# Design review of an antibody Fv against a plastocyanin/azurin family protein

The target was a plastocyanin/azurin family copper-binding protein from Roseobacteraceae.

Target sequence: MVRIHRFEFQPALVKVHVGDRIKWTNLDIAPHTATADAHGWDTQELSKGQSAEILVTEGMELGYFCAFHPHMKGTIEII

Starting Fv, numbered sequentially along each chain: VH: EVQLVESGGGLVQPGGSLRLSCAASGFISRFDRYSWVRQAPGKGLEWVASIINLINRRDYADSVKGRFTISADTSKNTAYLQMNSLRAEDTAVYYCARYNNPEIALRLWGQGTLVTVSS VL: DIQMTQSPSSLSASVGDRVTITCRASQDIMFVLAWYQQKPGKAPKLLIYSASNLQSGVPSRFSGSGSGTDFTLTISSLQPEDFATYYCQQLVTMPWTFGQGTKVEIK

Predicted structure:
Amino acid sequence: MVRIHRFEFQPALVKVHVGDRIKWTNLDIAPHTATADAHGWDTQELSKGQSAEILVTEGMELGYFCAFHPHMKGTIEII
Amino acid sequence: EVQLVESGGGLVQPGGSLRLSCAASGFISRFDRYSWVRQAPGKGLEWVASIINLINRRDYADSVKGRFTISADTSKNTAYLQMNSLRAEDTAVYYCARYNNPEIALRLWGQGTLVTVSS
Amino acid sequence: DIQMTQSPSSLSASVGDRVTITCRASQDIMFVLAWYQQKPGKAPKLLIYSASNLQSGVPSRFSGSGSGTDFTLTISSLQPEDFATYYCQQLVTMPWTFGQGTKVEIK
């Protein structure tokens, strides 16, 4: 699980296996997304308290950012 | 360095329409967003509208919602503000401004274009 | 909406004075506050972003502090070019509201 808090992804690096689901939960009053760098996957907008899950697949994009706040970056590591 | 130039301001009667343009020059990140901020004579700053083309998001202040439409043409590096049903209280200098990554702020501002709504 | 209240609304000061302007948010905005300077007939200019970060090219006599709801802009030694109106702005959620402004005038 990744928490979005104070304009950061927490943790910024998440370690997962193929077949896992990653859950993002927005704890900020500002809206956020987790959007793949080349837009291959996207949680869509998360308002405060909202969550979304993305299935971990072989070959998925591993870098992502917030489309509202592009300085917010995260990374998926498949182990 | 990016520069923003507004155009399209002028004198218009109440109920009329104007279209403002904000032309950007120089390099533009695909993550940047355009915003319009206005300032009535002798008054403070008021955010009016913002657009993020990357996710097709448009937001408006309640005072203009339903009357104003923000748009952008990325091939021309230009944002627009279509203003319909203009009222005297819309009289202001309209600034185009841009939120630039990584600053969470309006970093780049044009010099503004005056809109006067008067009989 | 989040309301931003600046204090004072205006002040008179002499060159060399230390000037302090405050901004209070009606809700917690964390660190997401910007300060702008505006001179008559000119567009606003960004001074401080994220409450305390000095924008490139802004003189070091400007500083920002605070978090949550209470924020401060300080000019350590006022210069002739600093007579202007100053605005704070929250950018945590829309509408992105500004304070009403603080006019700094020469005494």

All structures and outcomes were computational predictions, with nothing measured in a laboratory.

## Heavy-chain Y99Q and light-chain V92K

In predicted binding, heavy-chain Y99Q with light-chain V92K was a large step backward from the starting design, which served as the template. Light-chain Val92 had rested against target Phe7 and Ile29, while heavy-chain Tyr99 had only grazed the target loop from Phe68 to His71. The mutant could not be placed reliably. A charged lysine may have suited that nonpolar patch poorly, but its effect could not be separated from the loss of the tyrosine.

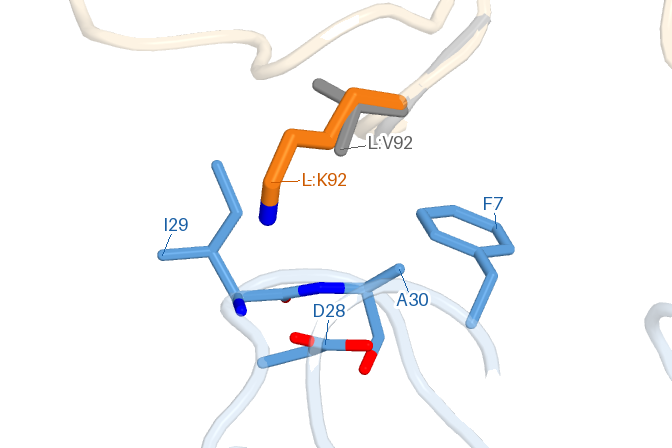
Light-chain V92K overlaid on the template's pose, with the old side chain gray, the new one orange, and target Phe7, Asp28, Ile29 and Ala30 blue. In every panel, a dashed line is a polar contact in that particular model; the description keeps to bonds found in a majority of the models.

## Heavy-chain F31L and light-chain V92S

With heavy-chain F31L and light-chain V92S, binding was expected to be severely compromised. Heavy-chain Phe31 had lain against target Phe65 and Pro70, and no dependable arrangement emerged for the mutant. Both mutations removed nonpolar surface from existing contacts, which may have loosened both chains at once.

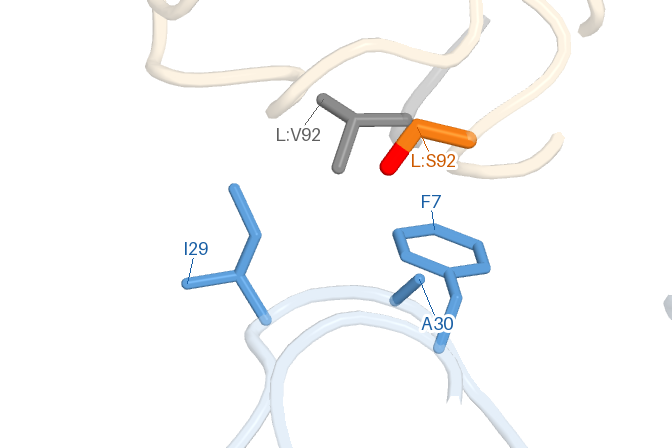
Light-chain V92S beside target Phe7, Ile29 and Ala30.

## Heavy-chain F31L and I55L

Against the template, the heavy-chain F31L and I55L mutant lost on predicted affinity. Leu55 preserved the contacts with target Ala67 and Phe68, whereas Leu31 kept target Pro70 but no longer reached Phe65. Heavy-chain Arg30 also lost its hydrogen bond to the target's Asp37 backbone, although light-chain Phe31 gained contact with target Arg6. The missing aromatic ring was a plausible cause, but it was not isolated.

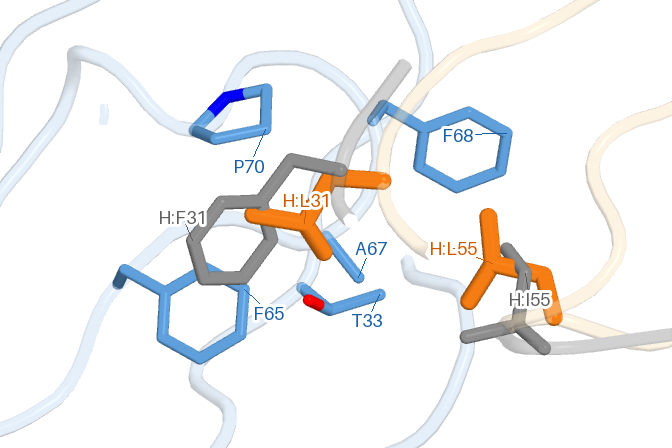
Heavy-chain F31L and I55L with target Phe65, Ala67, Phe68 and Pro70.

## Heavy-chain F31Y and L54F

For modelled binding, heavy-chain F31Y with L54F was neither a clear gain nor a clear loss, so the template stayed. Tyr31 retained target Phe65 and Pro70, consistent with a preference for an aromatic ring there. Phe54 kept target His39 but lost Phe65. Hydrogen bonds from heavy-chain Arg30, Arg33 and Asn101 to the target backbone disappeared at little apparent net cost.

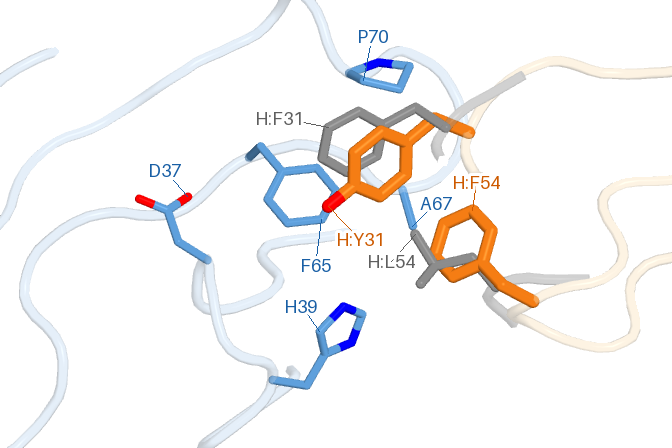
Heavy-chain F31Y and L54F among target His39, Phe65, Ala67 and Pro70.

## Heavy-chain R30N and light-chain V92M

Heavy-chain R30N with light-chain V92M was predicted to impair binding badly. The mutant's position on the target was too uncertain to assign contacts. Asparagine may have been too short to reach the target's Asp37 backbone, or methionine too long for the space by target Phe7 and Ile29. Charged, small polar and longer nonpolar replacements for Val92 had all fared poorly, suggesting a need for valine's compact shape, though each came with another mutation.

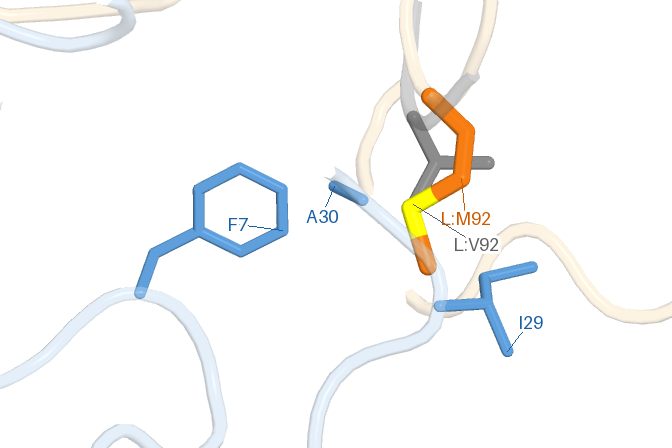
Light-chain V92M near target Phe7, Ile29 and Ala30.

## Heavy-chain L54F and light-chain D28L

The mutant carrying heavy-chain L54F and light-chain D28L lost heavily to the template on computed affinity and gave no trustworthy complex. Heavy-chain Leu54 had contacted target His39 and Phe65, while light-chain Asp28 had merely brushed target Ile29. Because L54F had been tolerated alongside heavy-chain F31Y, suspicion fell on D28L or the combination. The contacts did not explain so large a drop.

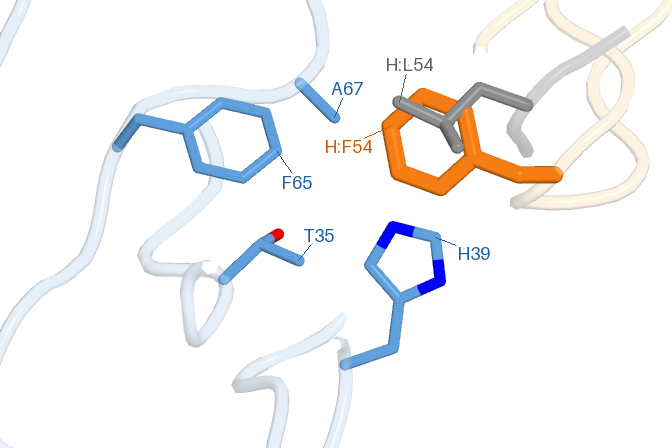
Heavy-chain L54F beside target Thr35, His39, Phe65 and Ala67.

## Heavy-chain R33H and light-chain T93I

In terms of predicted binding, heavy-chain R33H with light-chain T93I was an improvement, and this mutant became the template. Arg33 had hydrogen-bonded to the backbone of target Phe68, a residue that His33 only skimmed. Ile93, like the threonine before it, made marginal contact with target Ile29. Light-chain Phe31 newly leaned against target Arg6, which may have helped, but the mutated residues' own contacts offered no clear explanation.

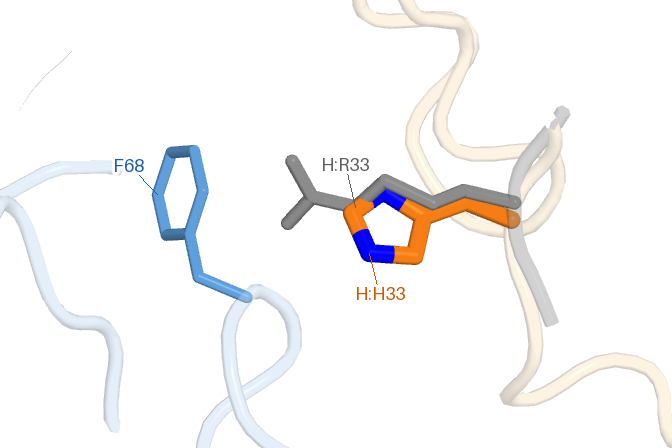
Heavy-chain R33H next to target Phe68.

## Light-chain F31D

With light-chain F31D, binding was expected to weaken. The phenylalanine had covered target Arg6 and Phe7, whereas aspartate found no lasting contact, even with the oppositely charged arginine. Nonpolar coverage therefore seemed more useful here than a complementary charge. Heavy-chain Phe31 also lost target Pro70, and new hydrogen bonds from heavy-chain His33 to the backbone of target Ala67 and Phe68 did not compensate.

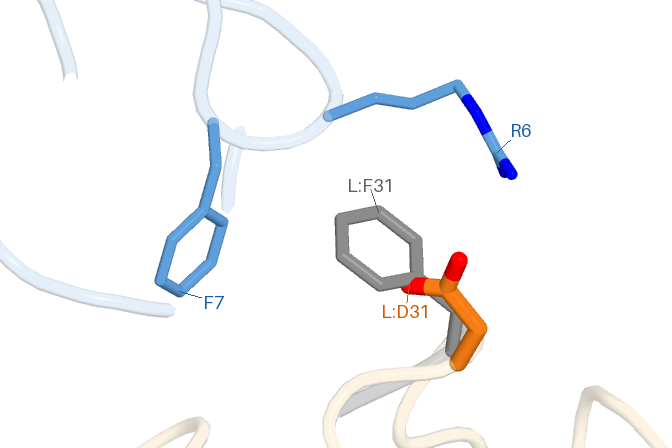
Light-chain F31D with target Arg6 and Phe7.

## Heavy-chain N101D

The heavy-chain N101D mutant roughly tied with the template on predicted affinity and was not carried forward. Asn101 had rested against target His71. Aspartate kept that contact, added target Pro70 and hydrogen-bonded to the His71 backbone. Elsewhere, heavy-chain His33 gained a hydrogen bond to the target's Phe68 backbone, and light-chain Met30 lost target Arg6. Extra hydrogen bonds again brought no net benefit.

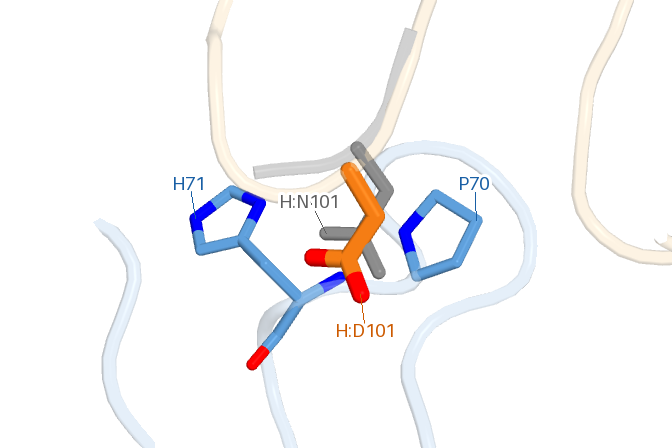
Heavy-chain N101D beside target Pro70 and His71.

## Heavy-chain I104L

For computed binding, heavy-chain I104L was a step forward, and it entered the template. Isoleucine had contacted target Phe7 and His71, while leucine kept only Phe7. The hydrogen bond from heavy-chain Arg30 to target Asp37 also vanished. The gain belonged to this mutation alone, yet no added contact accounted for it. Leucine's different branching may simply have fitted better beside the Phe7 ring.

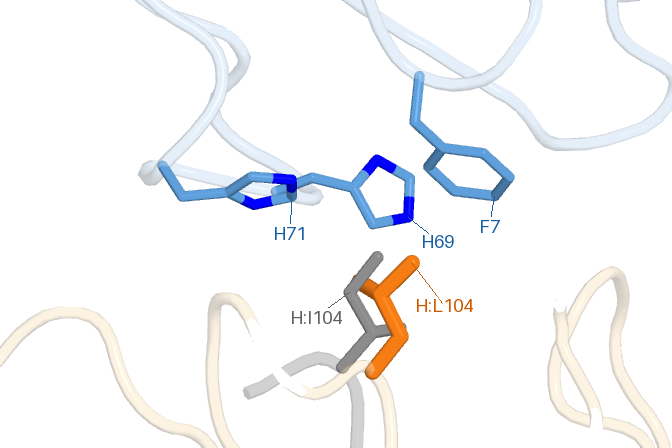
Heavy-chain I104L among target Phe7, His69 and His71.

## Heavy-chain L54S and R57L

Heavy-chain L54S with R57L was predicted to compromise binding severely. Ser54 gave up the leucine's contacts with target His39 and Phe65. Leu57 still met target Phe68 but could not replace the arginine's salt bridge to target Glu45, and heavy-chain Phe31 lost target Pro70. The missing nonpolar bulk, the missing charge pair or both could have been responsible.

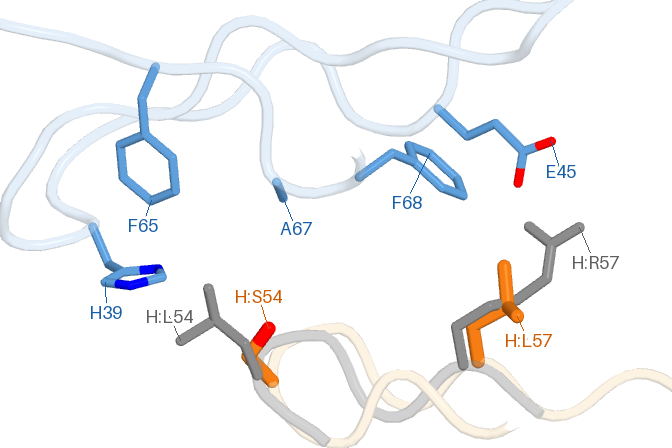
Heavy-chain L54S and R57L with target His39, Glu45, Phe65 and Phe68.

## Heavy-chain Y34L and N101F

Against the template, the heavy-chain Y34L and N101F mutant won on predicted affinity and replaced it. In the outgoing template, Asn101 had contacted target His69 and His71 and hydrogen-bonded to the latter. Phe101 gave up that bond and spread across target Phe68, His69, Pro70 and His71, a ring-rich loop that plausibly suited a broad aromatic face. Neither Tyr34 nor Leu34 engaged the target consistently, although an indirect contribution remained possible.

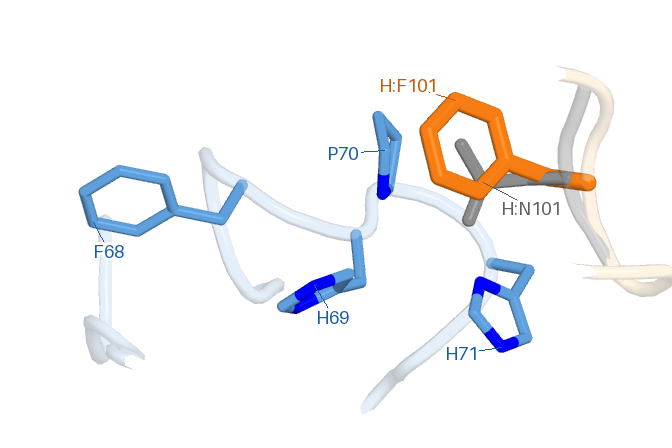
Heavy-chain N101F alongside target Phe68, His69, Pro70 and His71.

## Heavy-chain P102H and light-chain V32Y

In modelled binding, heavy-chain P102H with light-chain V32Y was a major setback. His102 lost the proline's contact with target His71. Tyr32 still met target Phe7, as valine had, but light-chain Phe31 lost Phe7 and light-chain Met30 lost target Asp28. The larger tyrosine may have displaced its neighbours, and removing proline may have relaxed a useful loop shape.

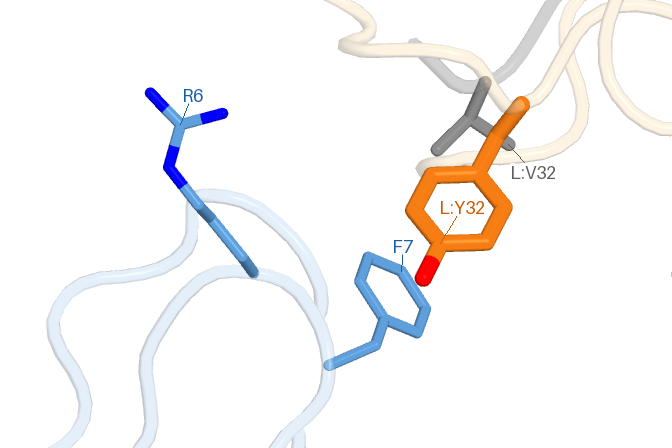
Light-chain V32Y near target Arg6 and Phe7.

## Heavy-chain P102I and light-chain F31Y

With heavy-chain P102I and light-chain F31Y, binding was expected to suffer greatly. Ile102 retained target His71, but neighbouring heavy-chain Phe101 lost target His69. Tyr31 stayed against target Arg6 and hydrogen-bonded to its backbone while losing Phe7. Both Pro102 mutants fared badly whether or not the His71 contact survived, so proline's rigidity may have mattered, although their light-chain mutations could equally have caused the losses.

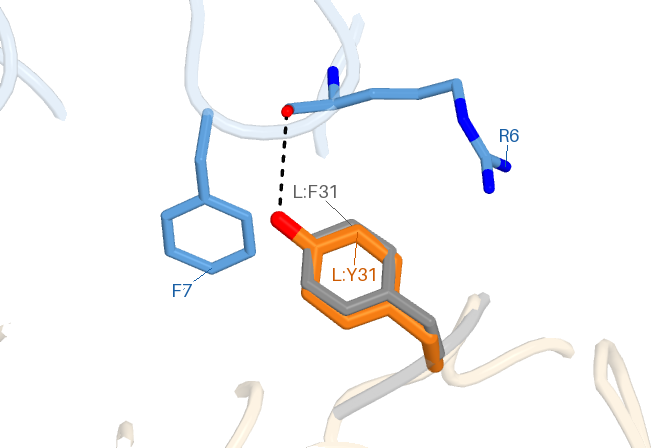
Light-chain F31Y beside target Arg6 and Phe7.

## Heavy-chain F101N and light-chain I93T

The mutant combining the reversions heavy-chain F101N and light-chain I93T trailed the template on predicted affinity. Asn101 kept target His69 and His71 and regained its hydrogen bond to His71, but lost Phe68 and Pro70. Heavy-chain Tyr99 picked up target His69. Thr93 contacted target Ile29, as Ile93 did in this template, so the contacts pointed to the value of Phe101 without isolating it.

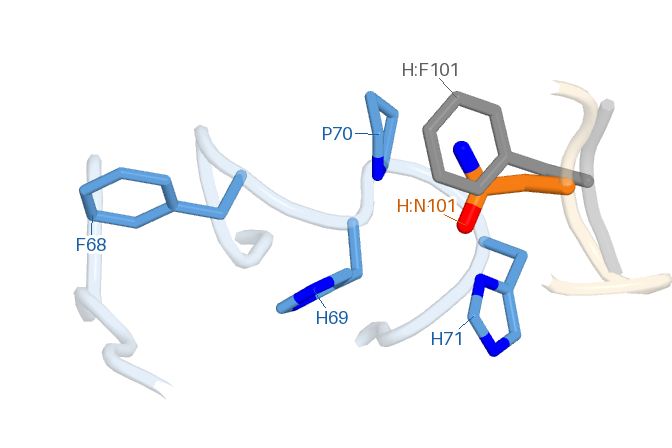
Heavy-chain F101N with target Phe68, His69, Pro70 and His71.

## The final design and the target's preferences

The best design carried heavy-chain R33H, Y34L, N101F and I104L with light-chain T93I. Its predicted binding was far better than that of the starting Fv, and its interface was modelled with confidence.

Final sequence: VH: EVQLVESGGGLVQPGGSLRLSCAASGFISRFDHLSWVRQAPGKGLEWVASIINLINRRDYADSVKGRFTISADTSKNTAYLQMNSLRAEDTAVYYCARYNFPELALRLWGQGTLVTVSS VL: DIQMTQSPSSLSASVGDRVTITCRASQDIMFVLAWYQQKPGKAPKLLIYSASNLQSGVPSRFSGSGSGTDFTLTISSLQPEDFATYYCQQLVIMPWTFGQGTKVEIK

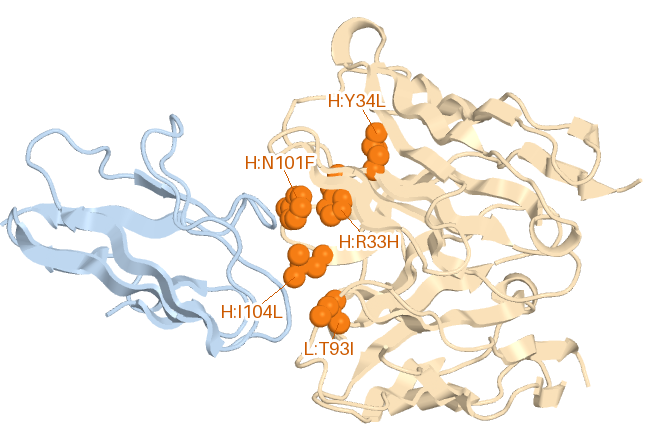
The whole final complex, with the target pale blue, the binder pale orange and side chains that differ from the start as orange spheres.

The predictions favored nonpolar, often aromatic, coverage of two target regions. Along target Phe65 to His71, they favored aromatic rings at heavy-chain positions 31 and 101, supported by heavy-chain Ile52, Leu54, Ile55 and Pro102, with heavy-chain Arg57 pairing with target Glu45. Around target Arg6, Phe7 and Ile29, they favored heavy-chain Leu104 and light-chain Phe31, together with light-chain Met30, Ile93 and the compact Val32 and Val92.

Only the preferences for heavy-chain Leu104 over isoleucine and light-chain Phe31 over aspartate rested on single mutations. Paired mutations argued more tentatively against replacing either light-chain valine or heavy-chain Pro102, shrinking heavy-chain Phe31, or removing heavy-chain Leu54 and Arg57 together. Hydrogen bonds to the target backbone came and went without tracking the outcomes, and the predictions did not favor trading ring contacts for them.